Nanobody designs against Arabidopsis CPL3

The target was RNA polymerase II C-terminal domain phosphatase-like 3 (CPL3) from Arabidopsis thaliana.

Target sequence: FASQKLSLVLDIDHTLLNSAKFNEVESRHEEILRKKEEQDREKPYRHLFRFLHMGMWTKLRPGIWNFLEKASKLYELHLYTMGNKLYATEMAKLLDPKGVLFNGRVISKGDDGDPLDGDERVPKSKDLEGVMGMESSVVIIDDSVRVWPQHKMNLIAVERYLYFPCSRRQFGLLGPSLLEL

Starting nanobody: EVQLVESGGGLVQPGGSLTLSCAASGFTFSDYWLAWYRQAPGKKRELVAGIYSGGSTVYMDSVKGRFTISRDNAKNSVYLQMNSLRAEDTAVYYCARVESPYGEGFTDYWGQGTLVTVSS

All structures and binding outcomes here were computed, and none was checked by experiment.

With V98T installed, the nanobody was predicted to be a far poorer binder than the starting design. Val98, in CDR3, had rested against the target's Asn84, whereas the threonine design could not be placed reliably. The two side chains are similar in shape, so the site may have disfavored a hydroxyl in place of a methyl. The start remained the incumbent.

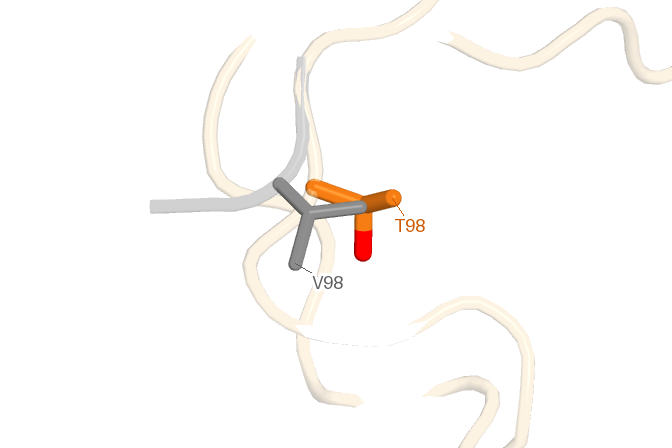
V98T, with the old binder laid onto the new pose, the old side chain gray and the new orange; target residues, blue elsewhere, are too distant to appear. Each close-up shows one of several predicted models, with close polar atoms joined by dashes; the discussion ignores those that don't recur across predictions.

Carrying S56Q+G105Y, the binder was expected to attach about as firmly as the incumbent. In CDR2, Gln56 lay against the target's His53, as serine had. In CDR3, Gly105 had only grazed CPL3, while Tyr105 packed against its Lys21, Met56 and Tyr87 and made a backbone hydrogen bond with its Asn84. Losses elsewhere, including hydrogen bonds from the binder's Asp31 and Ser53, may have offset these gains. Neither change was kept.

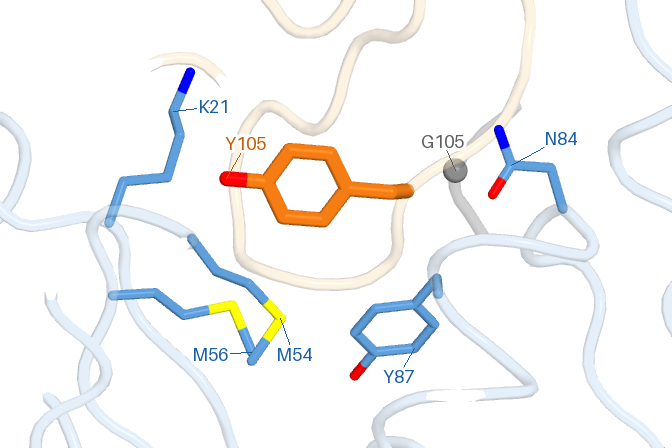
G105Y among target Lys21, Met54, Met56, Asn84 and Tyr87, with the old binder laid onto the new pose.

The V98I+P101S+G105S variant probably bound about as strongly as the incumbent, by prediction, and was set aside. Ile98 kept the contact with target Asn84 and also reached Leu86, consistent with a preference for a nonpolar side chain. Ser101 gave up proline's packing against target Tyr87, but Ser105 took up contact with that ring and bonded to the backbone of Asn84, perhaps an even trade.

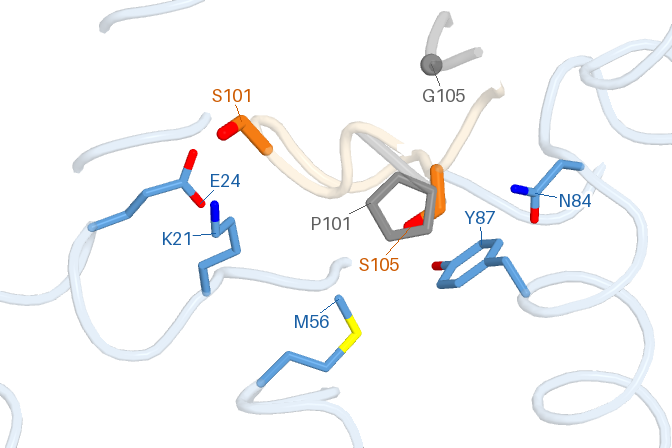
G105S and P101S near target Lys21, Glu24, Asn84 and Tyr87, with the old binder superposed on the new pose.

The calculation placed V58Y+S100T above the incumbent. Tyr58, in CDR2, covered the target's Leu86 as valine had, and position 100 made no persistent contact as either serine or threonine. The binder gained hydrogen bonds from Tyr52 to the backbone of target Leu86 and from the Glu99 backbone to target Lys21, while its Asp31 and Val98 lost their contacts. A broad ring plausibly suited the leucine surface, though the two changes were not separated. Both were carried forward.

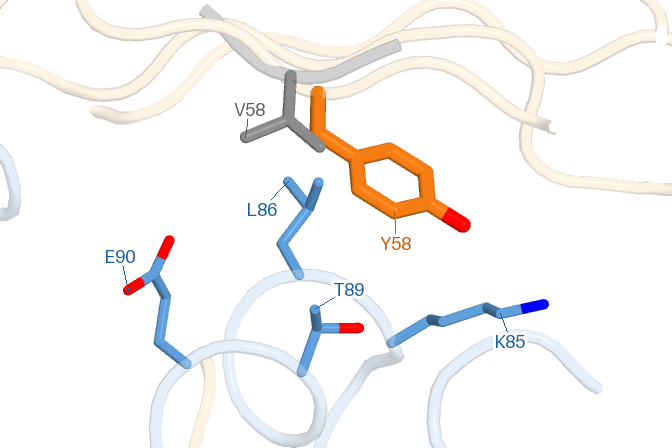
V58Y beside target Lys85, Leu86, Thr89 and Glu90.

With Y58V+T100Y+P101S in place, the modelled binder was far inferior to the new incumbent. Val58 still touched target Leu86, and Tyr100 packed against the target's Ser19, Lys21, Met56 and Tyr87. However, Ser101 lost proline's backbone bond with target Asn84 and its packing against Tyr87, and the binder's Glu99 and Tyr102 lost their bonds to target Lys21. The bulky tyrosine may have displaced its neighbors, but any of the changes could have contributed.

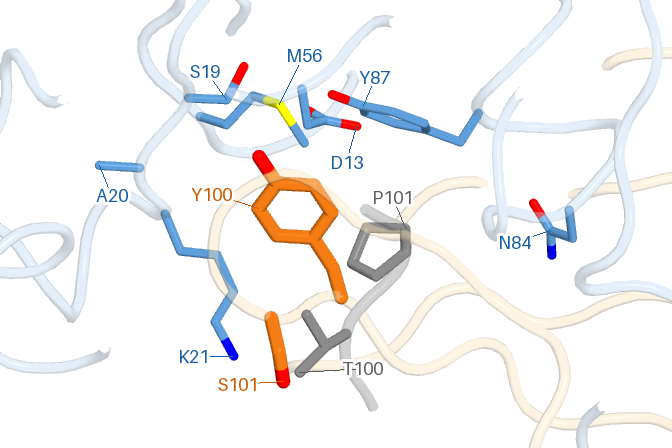
T100Y and P101S with target Ser19, Lys21, Met56, Asn84 and Tyr87.

Carrying T100S+P101N, the binder was predicted to attach more firmly. Ser100 settled against the target's Lys21, where threonine had lacked a steady partner. Asn101 left proline's partners, target Asn84 and Tyr87, to hydrogen bond with Lys21 and lie against Glu24, and the binder's Tyr102 reached target Gln170. Removing proline may have let the loop rearrange, with an amide suiting the charged patch. This became the incumbent, differing from the start by V58Y+P101N.

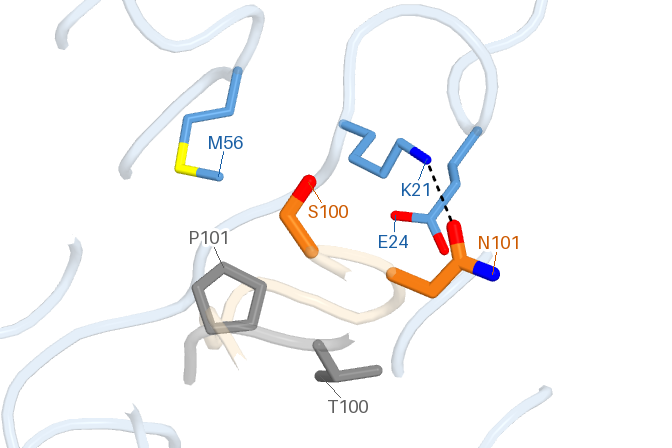
P101N and T100S near target Lys21, Glu24 and Met56, with the old binder laid onto the new pose.

The S53T+N101S variant was computed to bind less strongly and was dropped. Ser53 had hydrogen bonded to the backbone of target Met54, but Thr53 only brushed that stretch. Ser101 lost asparagine's bond to target Lys21 and its contact with Glu24. The binder's Trp33 and Tyr52 also lost bonds to the target backbone, suggesting that the disturbance spread beyond the changed sites.

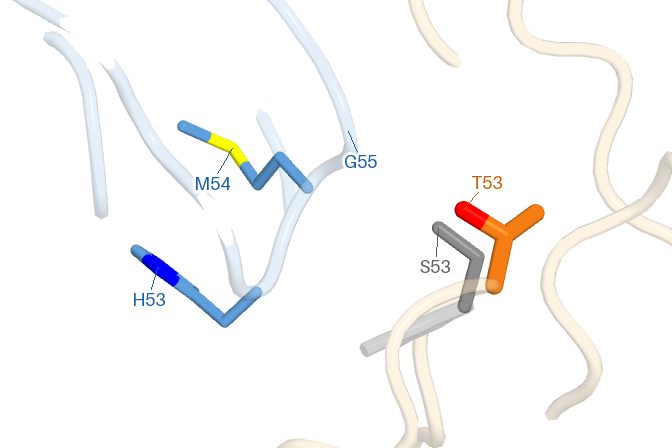
S53T next to target His53, Met54 and Gly55.

Modelling put S56D+Y102F+F106Y below the incumbent. Asp56 stayed against target His53, and Phe102 retained tyrosine's contacts with target Glu24 and Gln170. Tyr106 kept phenylalanine's contact with target Val122 but left Met82 and Gly83, and the binder's Ser53 lost its bond to target Met54. These modest shifts did not single out a responsible change.

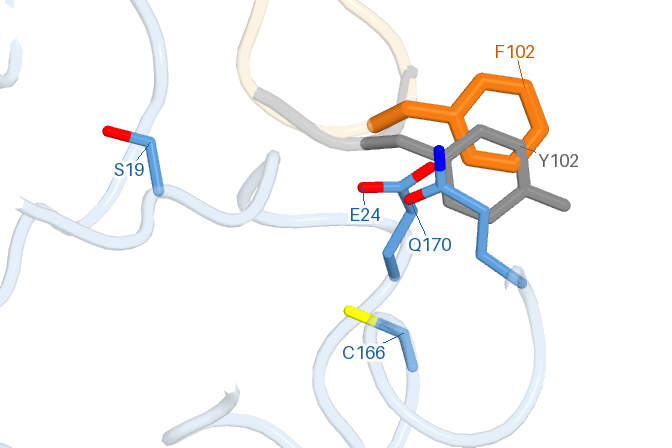
Y102F among target Ser19, Glu24, Cys166 and Gln170.

With W33Y+G103M installed, the prediction was for a much poorer binder, with no dependable bound arrangement. Trp33, in CDR1, had bonded to the backbone of target Met54 and nestled among Met54, Met56, Leu86 and Tyr87. The backbone of the binder's Gly103 had bonded to that same tyrosine. A smaller ring could have filled the hydrophobic site poorly, or methionine could have strained a turn that needed glycine.

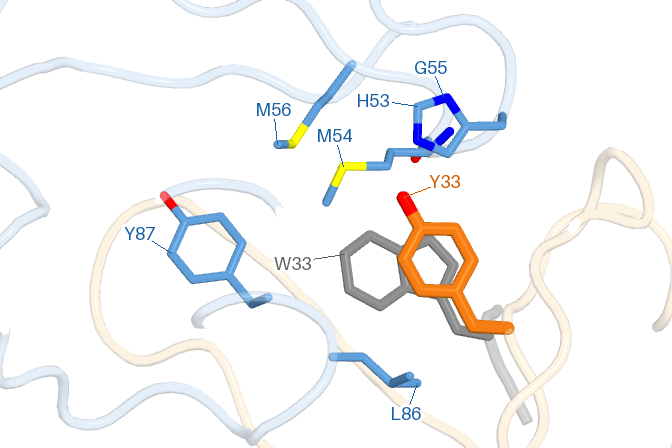
W33Y with target His53, Met54, Met56, Leu86 and Tyr87.

Carrying S56D+S100T, the binder was expected to hold the target more firmly, and both changes joined the incumbent. Asp56 lay against target His53, as serine had, while position 100 moved from target Lys21 to Met56. A carboxylate can complement histidine, and threonine's methyl suits methionine, but neither effect was isolated. The gain came despite lost contacts with the target's Asp111, Arg121 and Val122.

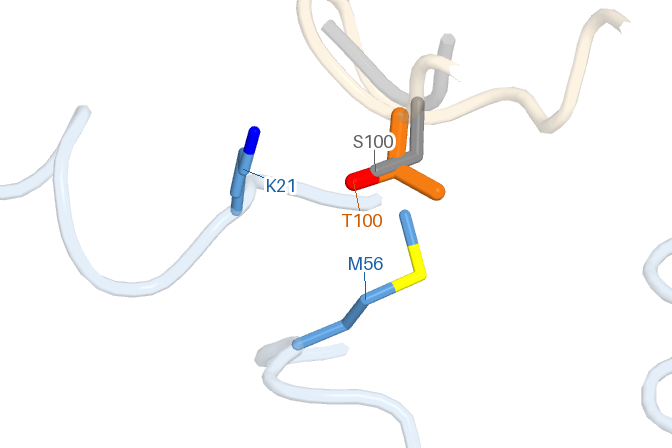
S100T with target Lys21 and Met56.

The S53T+F106Y variant was predicted to bind about as strongly as this incumbent. Thr53 kept serine's backbone bond with target His53 and added bonds to the backbone of His53, Met54 and Gly55. Position 106 exchanged target Met82 and Gly83 for Val122, and the binder gained bonds to target Asp111 and Arg121. Such bonds must displace water, which may explain the lack of benefit. Neither change was retained.

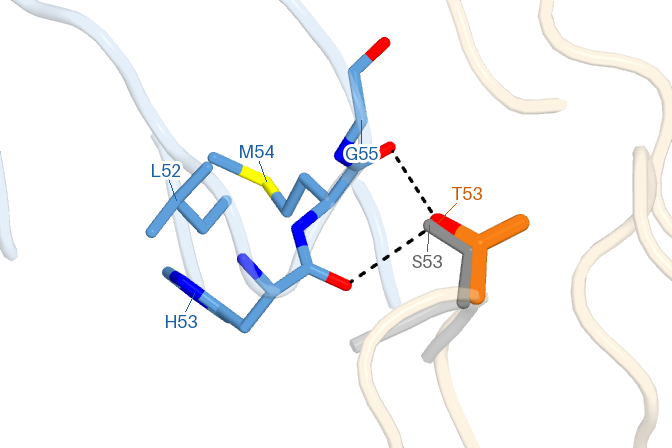
S53T alongside target Leu52, His53, Met54 and Gly55.

On its own, F106Y came out level with the incumbent in the calculation and was not adopted. Phenylalanine had lain on target Met82 and Gly83, and tyrosine lay on Gly83 and Val122. The binder's Thr107 lost its backbone bond with target Gly110, while its Arg45 regained a bond to target Asp111. Either ring appeared acceptable here.

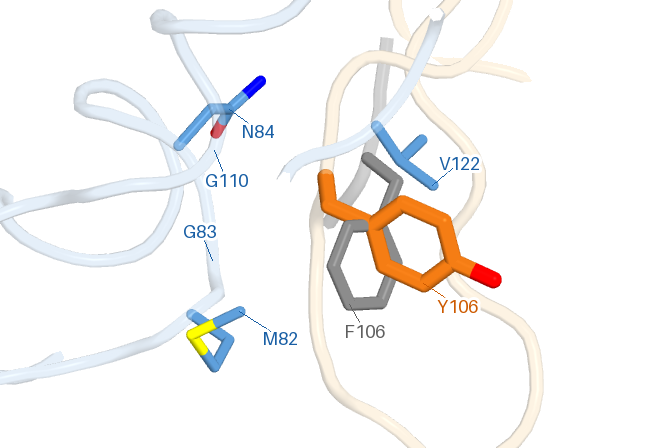
F106Y near target Met82, Gly83, Asn84, Gly110 and Val122.

With D56S+N101S installed, the nanobody was modelled as a roughly equivalent binder, and the incumbent stayed. Ser56 still met target His53, while Ser101 only skimmed the target's Glu24, against which asparagine had packed. Unless the changes offset each other, neither Asp56 nor Asn101 was essential in this background.

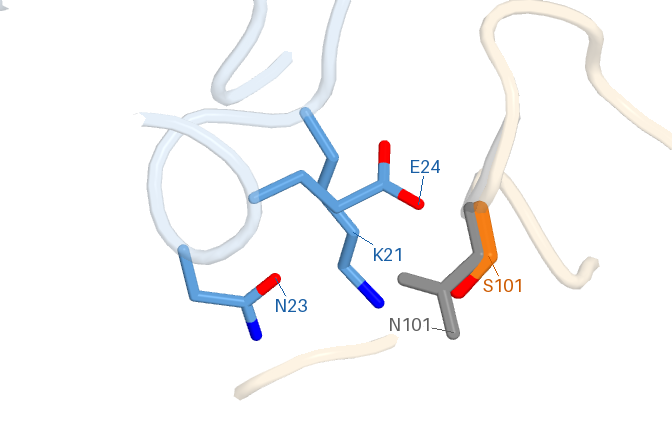
N101S near target Lys21, Asn23 and Glu24.

The W33F variant was predicted to bind far less strongly, and no reliable complex emerged. Phenylalanine lacks the indole NH available to bond with the backbone of target Met54, and it offers less surface to Met54, Met56, Leu86 and Tyr87. This single change showed the importance of the binder's Trp33, although it could not distinguish the bond from the packing.

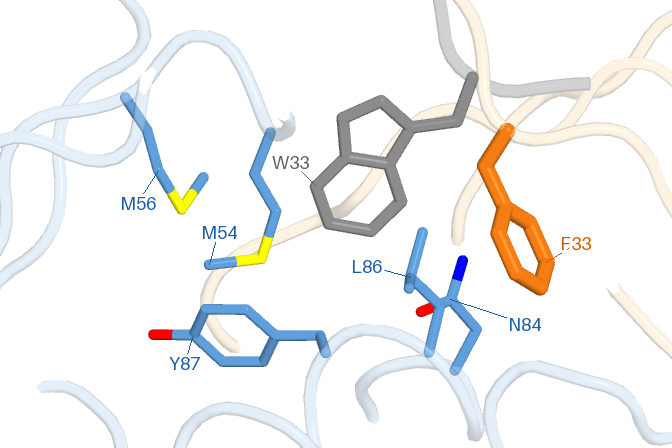
W33F among target Met54, Met56, Asn84, Leu86 and Tyr87.

The best design therefore carried S56D+V58Y+S100T+P101N. It was predicted to bind far better than the start, with a confidently modelled interface.

Final sequence: EVQLVESGGGLVQPGGSLTLSCAASGFTFSDYWLAWYRQAPGKKRELVAGIYSGGDTYYMDSVKGRFTISRDNAKNSVYLQMNSLRAEDTAVYYCARVETNYGEGFTDYWGQGTLVTVSS

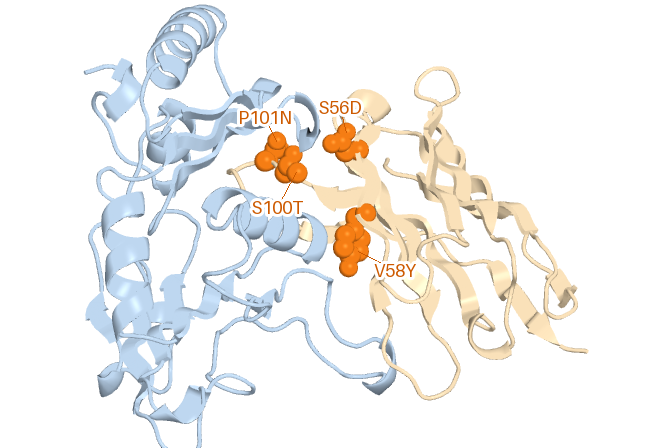
The whole final complex, with the target pale blue, the binder pale orange and the side chains that differ from the start as orange spheres.

The predictions favored a binder built around Trp33, seated on the target's patch of Met54, Met56, Leu86 and Tyr87. The binder's Tyr52, never varied, flanked that patch and bonded to target Glu90, while its Tyr58 covered target Leu86 and Thr89. In CDR3 they favored a nonpolar valine or isoleucine at 98, a compact threonine at 100 against target Met56, and a small polar residue at 101 near target Glu24. Every improvement came from paired changes, so the preferences at 58, 100 and 101 are best taken as a set.

Binder position 56 tolerated several polar side chains against target His53, and 106 took phenylalanine or tyrosine. The clearest things to avoid were a smaller ring at 33 and threonine at 98, while tyrosine at 100, phenylalanine at 102 and methionine at 103 were suspect only from combined changes. Extra contacts alone were a poor guide to predicted binding, since gains at one position often came with losses at another.